The target was a four-helix bundle copper-binding protein.

Target sequence: MDRREMLGMLGAGALGLSALSASASDEKCDASCCELDKVHEDCLKMCAKCAKVCDQTFHHCYMELSQGKKEYAKALHLASDCAEFCGLSACMIAKHSPLMAYSCTACAEACKATAAEVEKFDSEVMKHAAKKLHDCERSCREMVASMKGSDHGGSTS

Starting minibinder sequence: GDIEELLKKLHKAHLKYYKSLFKDDNGDDDDNNDDDFADFIAAFAAVAAQALGPDSPLAQSVTSLAAGGSSRWARRQMRRAFIQFLEELLELE

Here is the predicted structure of the unmutated complex.
């Protein structure tokens, strides 16, 4: 039995999912691999990473504001709000919530708006943040699109 | 004066917490930034109380956060309180 088979067999739902509260970029996703398909797993991981990136971006903007660079104020606000959207989306995906399409749609819009502001800055932290925000927007939209193909409101049909 | 010393402590504590946010410790323990967060929020509470007065609603909120843990909720409330503080002192838009 190789490591990939053993990892698949060890997928208990709670173990991998409990790491969500720590904003962990956990690639192991033991429980998630047993409960979620690839698209869900990838989006969950991306949202968790993006929440961490938003928190880093917030505190970067604080450092710049404390040096008198007032132009960081809008990015600071958006990063704070976007961290909340990303965290919620990761939680909803991990729970297999039928409502996760709503949270992921909102998260995609939040990431798009935050990336647009963050892109105005040249620092390495801000460039990295913008790329991750765009990646997260893309993942959330792909996740929502995959649900429309399978969501037959369909419980009534 | 006294506010100057508190601001120096706040900047030190925040810089340490900020750097901890970029540590890629992928062990299964939480990184140790809970202590860095606690130090930061305590320094922030001291500055807020001195600058705004201990009876300021914002100063009281930060003092309560400093007495609490370092939960996800506390970190969220700290960000909100910090934005309000910056807006009052730095005229943020």
């Amino acid at each position: 039995m190789d490591r990939r088979e053993m990892l698949g067999m060890l997928g208990a739902g709670a173990l991998g999912l409990s790491a969500l509260s720590a904003s962990a970029s956990d690639e192991k996703c033991d429980a998630s691999c047993c409960e979620l398909d690839k698209v869900h797993e990838d989006c969950l991981k991306m949202c968790a990473k993006c929440a961490k990136v938003c928190d880093q971006t917030f505190h970067h903007c604080y450092m710049e504001l404390s040096q008198g660079k007032k132009e960081y104020a809008k990015a600071l606000h958006l990063a704070s709000d976007c961290a909340e959207f990303c965290g919620l989306s990761a939680c909803m995906i991990a729970k297999h919530s039928p409502l996760m399409a709503y949270s992921c749609t909102a998260c995609a819009e939040a990431c798009k708006a935050t990336a647009a502001e963050v892109e105005k800055f040249d620092s390495e932290v801000m460039k990295h943040a913008a790329k991750k925000l765009h990646d997260c927007e893309r993942s959330c939209r792909e996740m929502v699109a995959s649900m429309k193909g399978s969501d037959h409101g369909g419980s009534t049909s | 004066g006294d506010i100057e010393e508190l601001l120096k402590k706040l900047h030190k504590a925040h810089l340490k917490y900020y750097k901890s946010l970029f540590k890629d410790d992928n062990g299964d323990d939480d990184d140790n930034n809970d202590d860095d967060f606690a130090d930061f929020i305590a320094a922030f509470a001291a500055v807020a109380a001195q600058a705004l007065g201990p009876d300021s609603p914002l100063a009281q909120s930060v003092t309560s956060l400093a007495a609490g843990g370092s939960s996800r909720w506390a970190r969220r409330q700290m960000r909100r309180a910090f934005i309000q503080f910056l807006e009052e002192l730095l005229e943020l838009e």

All structures and binding changes described here were computed predictions, not measurements.

The first variant changed D to E at position 31 and A to T at position 74 of the binder, and its predicted affinity was far lower. Neither original residue had a steady contact with the target, and the variant could not be placed with confidence, so the contacts did not explain the loss. The starting design remained the current lead.

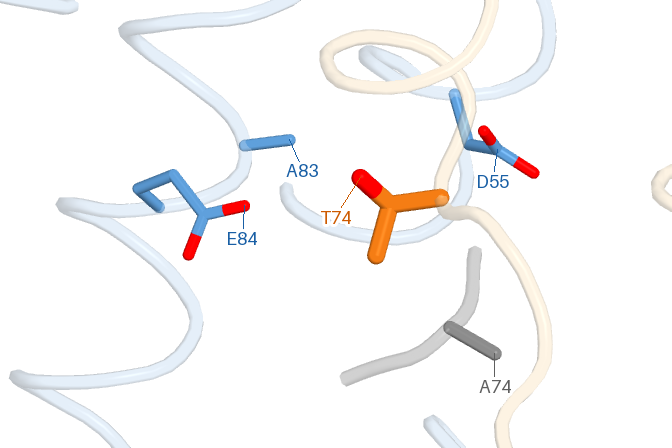
A to T at position 74, overlaid on the earlier pose, with the old side chain gray, the new one orange, and target D55, A83 and E84 blue. Dashes in these pictures mark polar contacts in a single prediction; the discussion ignores those that don't recur across predictions.

Pairing D to L at position 24 with D to E at position 31 was computed to be strongly unfavorable. Binder D24, in a loop, had formed a salt bridge with target K52, which leucine cannot make. That may have contributed, but no reliable complex emerged and the two mutations could not be judged separately.

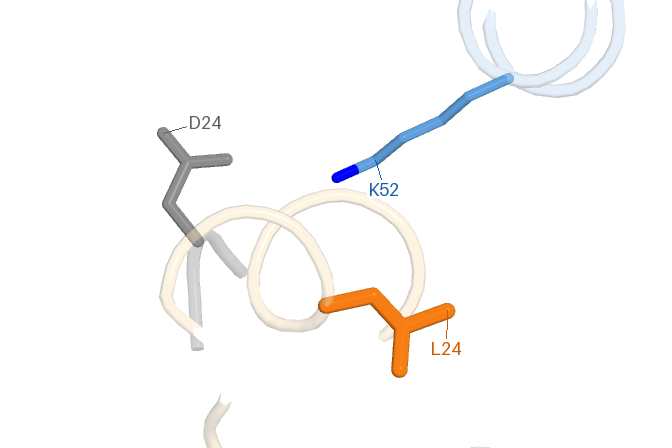
D to L at position 24, overlaid on the earlier pose beside target K52.

With F to L at position 82, predicted affinity was much higher. Like the phenylalanine, this helix 4 leucine rested against target F58 and Y62, and its backbone now also formed a hydrogen bond to Y62. Binder L21 traded contact with target H59 for D55, while binder M78 lost target H59 and binder R76 lost its salt bridge to target E84. The smaller side chain may have let the helix settle better against the two aromatic rings. This variant became the current lead.

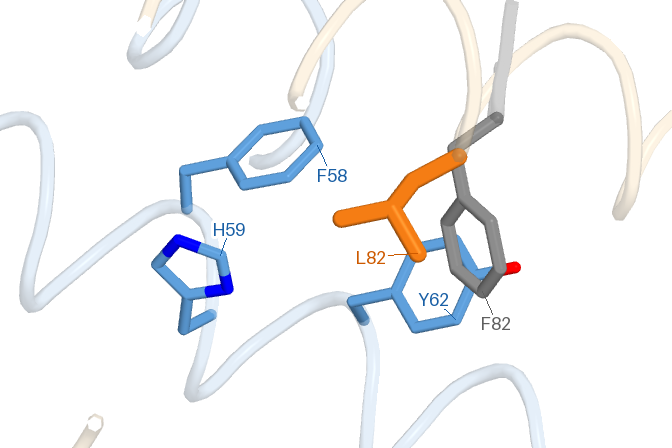
F to L at position 82, with target F58, H59 and Y62.

Changing F to Y at position 85 gave a much lower predicted affinity. Both side chains only grazed target Y62, but the binder shifted, gaining a hydrogen bond from its E87 to target H77 and losing the one from its L82 backbone to target Y62. The added hydroxyl may have disturbed the seating of helix 4.

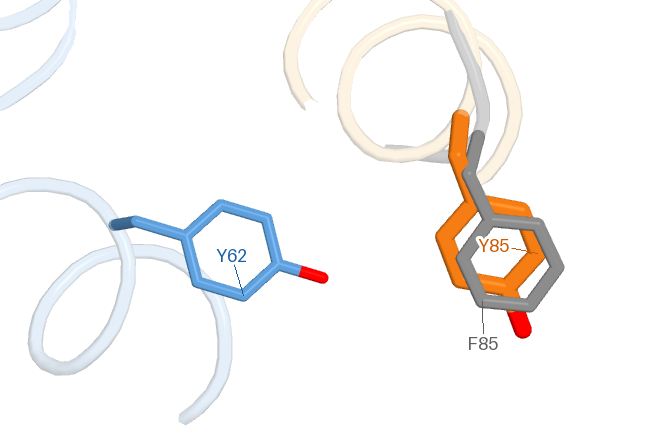
F to Y at position 85, with target Y62.

The combination of A to L at position 51 and R to K at position 79 was computed to be favorable. Position 51, in binder helix 2, made no lasting target contact with either side chain. Binder R79 had formed a salt bridge with target D55 and touched F58 and S80, whereas K79 bridged both target D55 and E84 and still lay against F58. Binder R76 regained its salt bridge to target E84, and binder M78 returned to target H59 as binder F40 left it. Better charge pairing plausibly helped, although neither mutation was tested alone. Both were carried forward in the current lead.

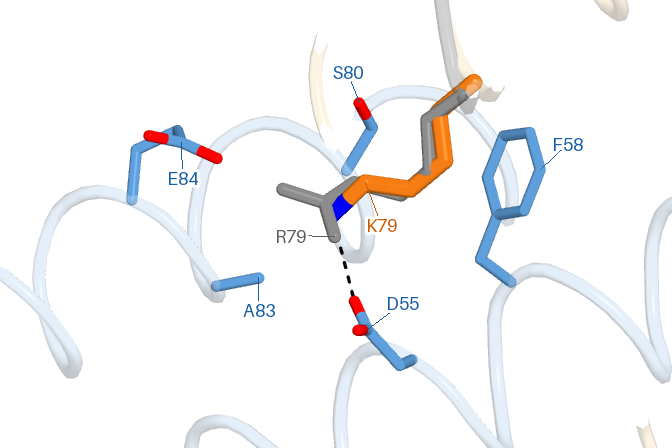
R to K at position 79, with target D55, F58, S80, A83 and E84.

For A to T at position 74 on its own, predicted affinity was far lower. Neither residue engaged the target steadily, yet the hydrogen bond between the binder's L82 backbone and target Y62 disappeared. The β-branched threonine suits helices less well than alanine, so an indirect effect on helix 4 was possible.

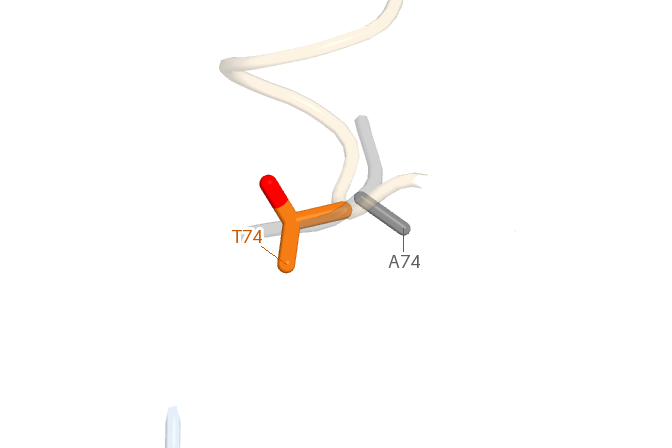
A to T at position 74, with no target residue near enough to be drawn.

A variant carrying H to Y at position 14 and L to Q at position 21 was computed to be highly unfavorable. In binder helix 1, H14 had hydrogen-bonded to target H59 and touched Y62. Binder L21 had lain against target D55 and Q56, with a backbone hydrogen bond to Q56. The variant had no dependable binding geometry, and disruption at either site could have been responsible.

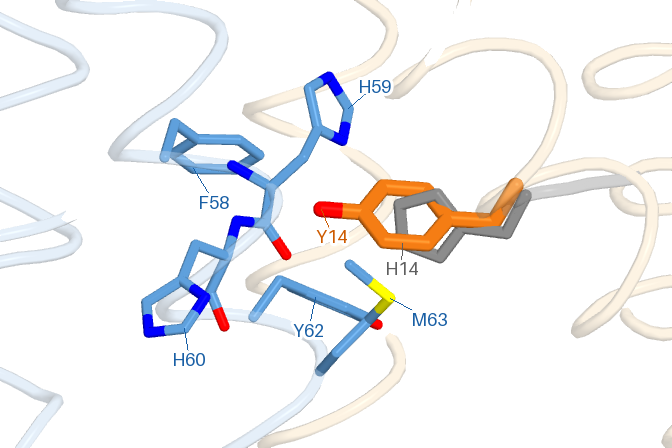
H to Y at position 14, overlaid on the earlier pose with target F58, H59, H60, Y62 and M63.

Mutating F to L at position 22 lowered predicted affinity sharply. The phenylalanine had leaned on target Q56, whereas leucine only brushed target Q56 and V125, and the neighboring binder L21 lost contact with target D55. Leucine probably lacked the reach and flat surface of the ring.

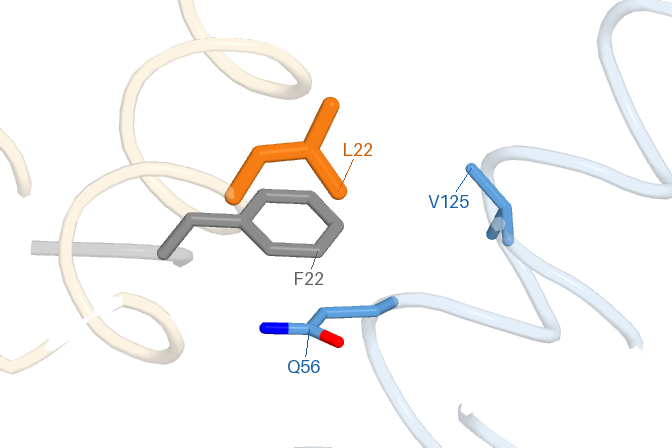
F to L at position 22, with target Q56 and V125.

After L to M at position 82, predicted affinity was about the same. Methionine kept the packing against target F58 and Y62 and the backbone hydrogen bond, and it also reached target H59. Binder L21 gained contact with that histidine as binder M78 lost it, and a salt bridge from binder R75 to target D55 was lost. The site appeared to accept either aliphatic side chain, and the current lead kept leucine.

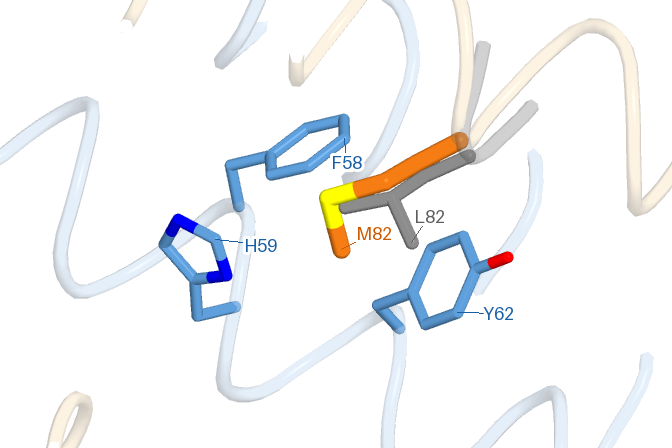
L to M at position 82, with target F58, H59 and Y62.

The mutation of N to E at position 26 was computed to be essentially neutral. This binder loop residue had no persistent target contact before or after, so the added charge presumably found no partner. It was not retained.

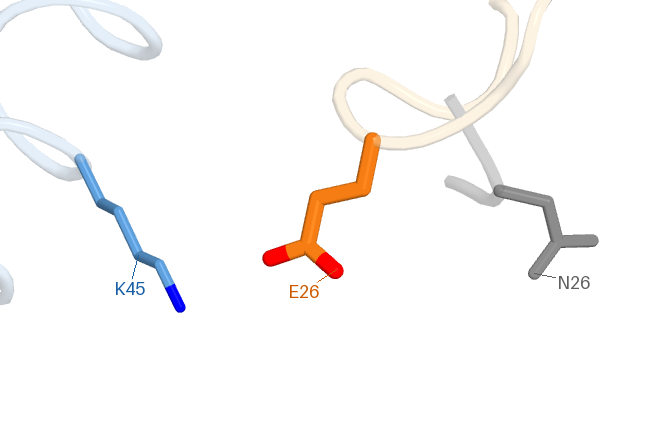
N to E at position 26, with target K45 and the earlier binder overlaid on the new pose.

Predicted affinity with L to H at position 21 was much lower. Histidine kept none of the leucine's contacts with target D55 and Q56. Binder R75 also lost its salt bridge to target D55, while binder H11 gained contact with target M63. A rigid, polar ring seemed a poor fit for the space leucine had occupied.

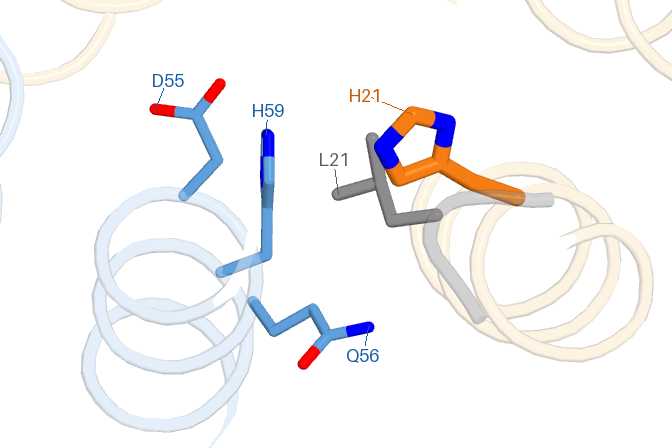
L to H at position 21, with target D55, Q56 and H59.

Changing F to H at position 85 was computed to be very unfavorable. Histidine turned a glancing contact with target Y62 into a hydrogen bond, and binder L86 reached target L76. However, the binder lost its L82 backbone bond to target Y62, its R75 salt bridge and its M78 packing. Both polar replacements at position 85 thus cost the same backbone bond, suggesting that the arrangement around it mattered more than a new side-chain bond.

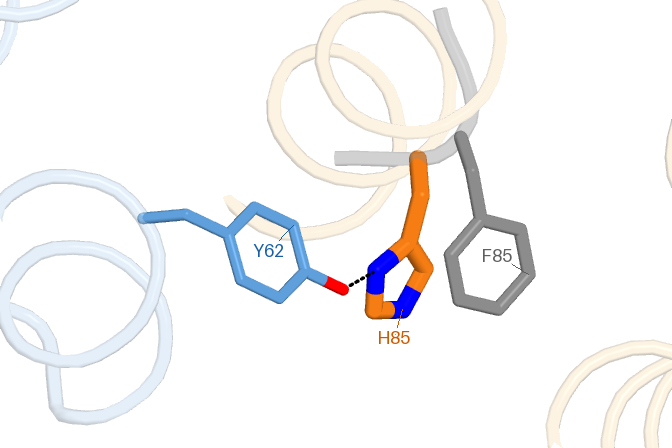
F to H at position 85, with target Y62.

The variant with L to K at position 21 had a far lower predicted affinity. Lysine might in principle have paired with target D55, which the leucine had touched, but the modelled complex was too uncertain to assign contacts. Together with the histidine result, this suggested a need for nonpolar packing here despite the polar surroundings.

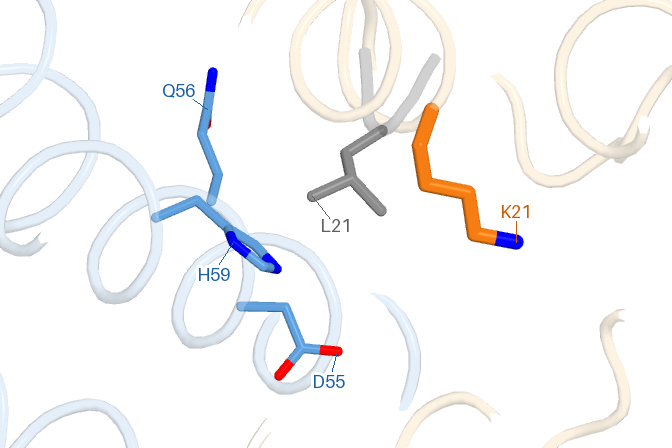
L to K at position 21, with target D55, Q56 and H59.

Tested alone, H to Y at position 14 was computed to be strongly unfavorable. Again the binder could not be positioned reliably, so this mutation sufficed for a large loss without any change at position 21. The longer tyrosine probably could not reproduce the histidine's hydrogen bond to target H59 while fitting beside target Y62.

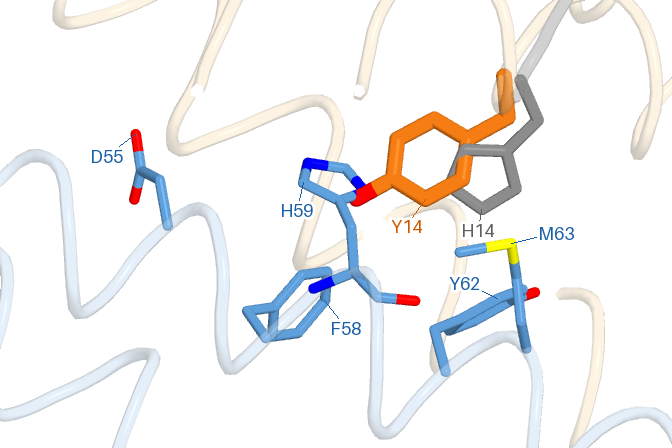
H to Y at position 14, overlaid on the earlier pose with target D55, F58, H59, Y62 and M63.

With Y to H at position 17, predicted affinity was much lower. Both rings lay against target H59, but in helix 4 binder R75 lost its salt bridge to target D55 and binder I83 lost contact with target H77. The local contact did not explain the result, although the smaller ring may have altered how the two helices sat together on the target.

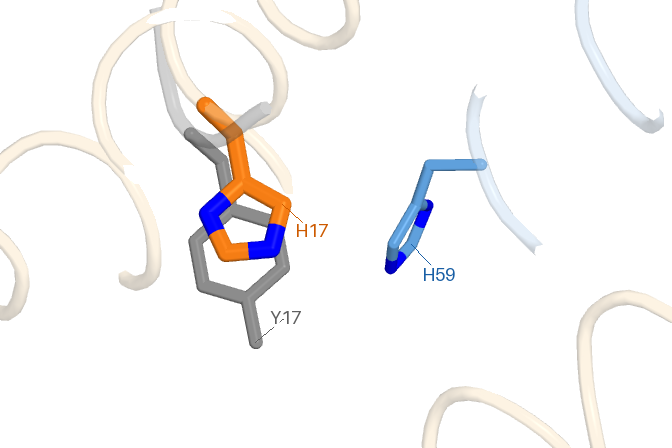
Y to H at position 17, with target H59.

Together, L to Q at position 21 and S to A at position 64 were computed to be highly unfavorable. Glutamine merely skimmed target D55, Q56 and H59, and the binder lost both its R75 salt bridge and its L82 backbone bond. Position 64, in binder helix 3, had no stable target contact in either form. The weaker packing fitted the other results at position 21, but an effect of the second mutation could not be excluded.

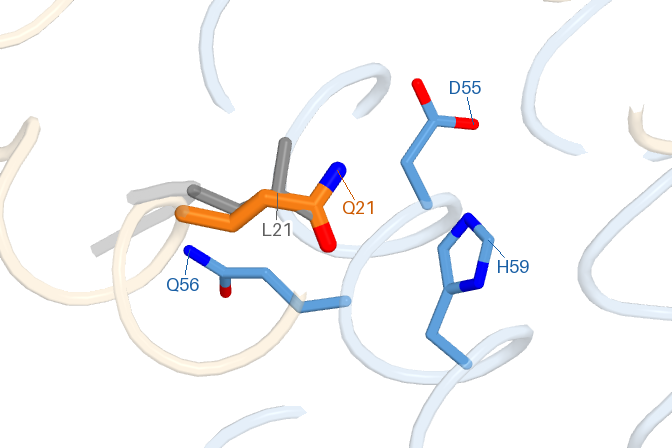
L to Q at position 21, with target D55, Q56 and H59.

Mutating Y to V at position 18 left predicted affinity far lower. The helix 1 tyrosine had spanned target Q56, H59, H60 and M63, of which valine retained only H59. The short, branched side chain was probably unable to cover this broad patch.

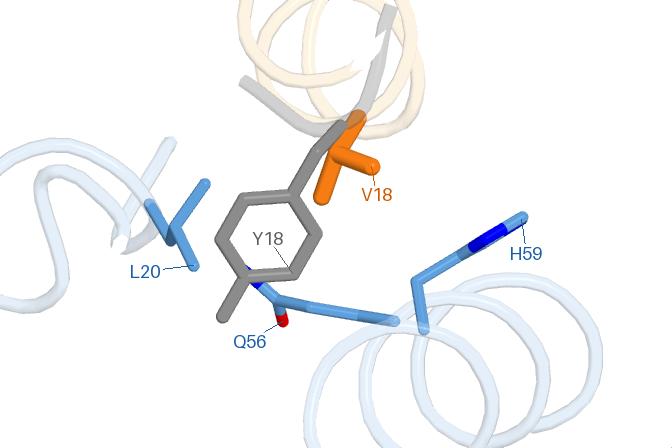
Y to V at position 18, with target L20, Q56 and H59 and the earlier binder overlaid on the new pose.

For F to T at position 22, predicted affinity was lower. Threonine still contacted target Q56, but binder Y18 lost its packing against target H59, binder L21 its packing against target Q56, and binder R75 its salt bridge. The penalty was milder than with leucine, so size alone did not account for it. Both replacements loosened neighboring contacts, suggesting that the ring helped to seat this end of helix 1.

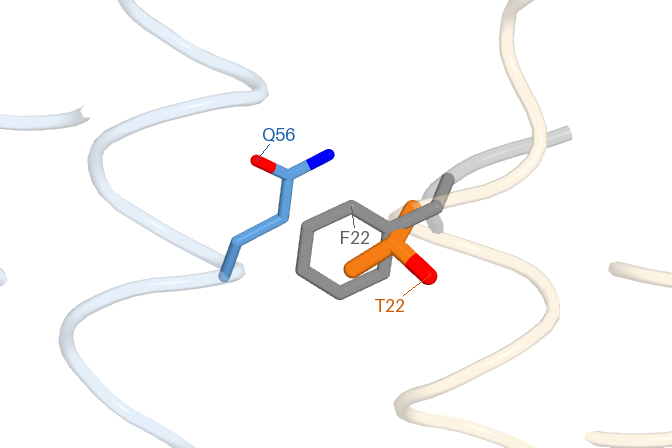
F to T at position 22, with target Q56.

The best design overall carried A to L at position 51, R to K at position 79 and F to L at position 82. Its predicted affinity was far higher than that of the starting design, and its interface was modelled with confidence.

Final sequence: GDIEELLKKLHKAHLKYYKSLFKDDNGDDDDNNDDDFADFIAAFAAVAAQLLGPDSPLAQSVTSLAAGGSSRWARRQMKRALIQFLEELLELE

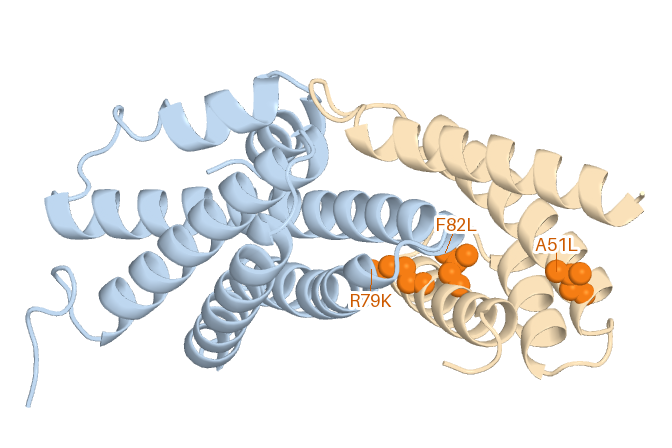
The final complex, with the target pale blue, the binder pale orange and the side chains that differ from the start shown as orange spheres.

Overall, the predictions favored a binder that engaged this target through helices 1 and 4. On helix 1 they favored histidine at position 14 to hydrogen-bond with target H59, tyrosines at 17 and 18 to cover the surface around that residue, leucine at 21 against target D55 and Q56, and phenylalanine at 22 against target Q56. On helix 4 they favored leucine or methionine over phenylalanine at position 82, packed against target F58 and Y62 with a backbone hydrogen bond to Y62, and flanked by the binder's nonpolar I83 and L86. Target D55 and E84 were met by the binder's basic R75, R76 and K79, although the lysine was tested only alongside L51 and one variant lost the R75 bridge at no evident cost. The predictions argued against tyrosine at position 14, smaller side chains at 17, 18 and 22, polar or charged ones at 21, threonine at 74 and polar rings at 85, even where the replacement added a hydrogen bond of its own.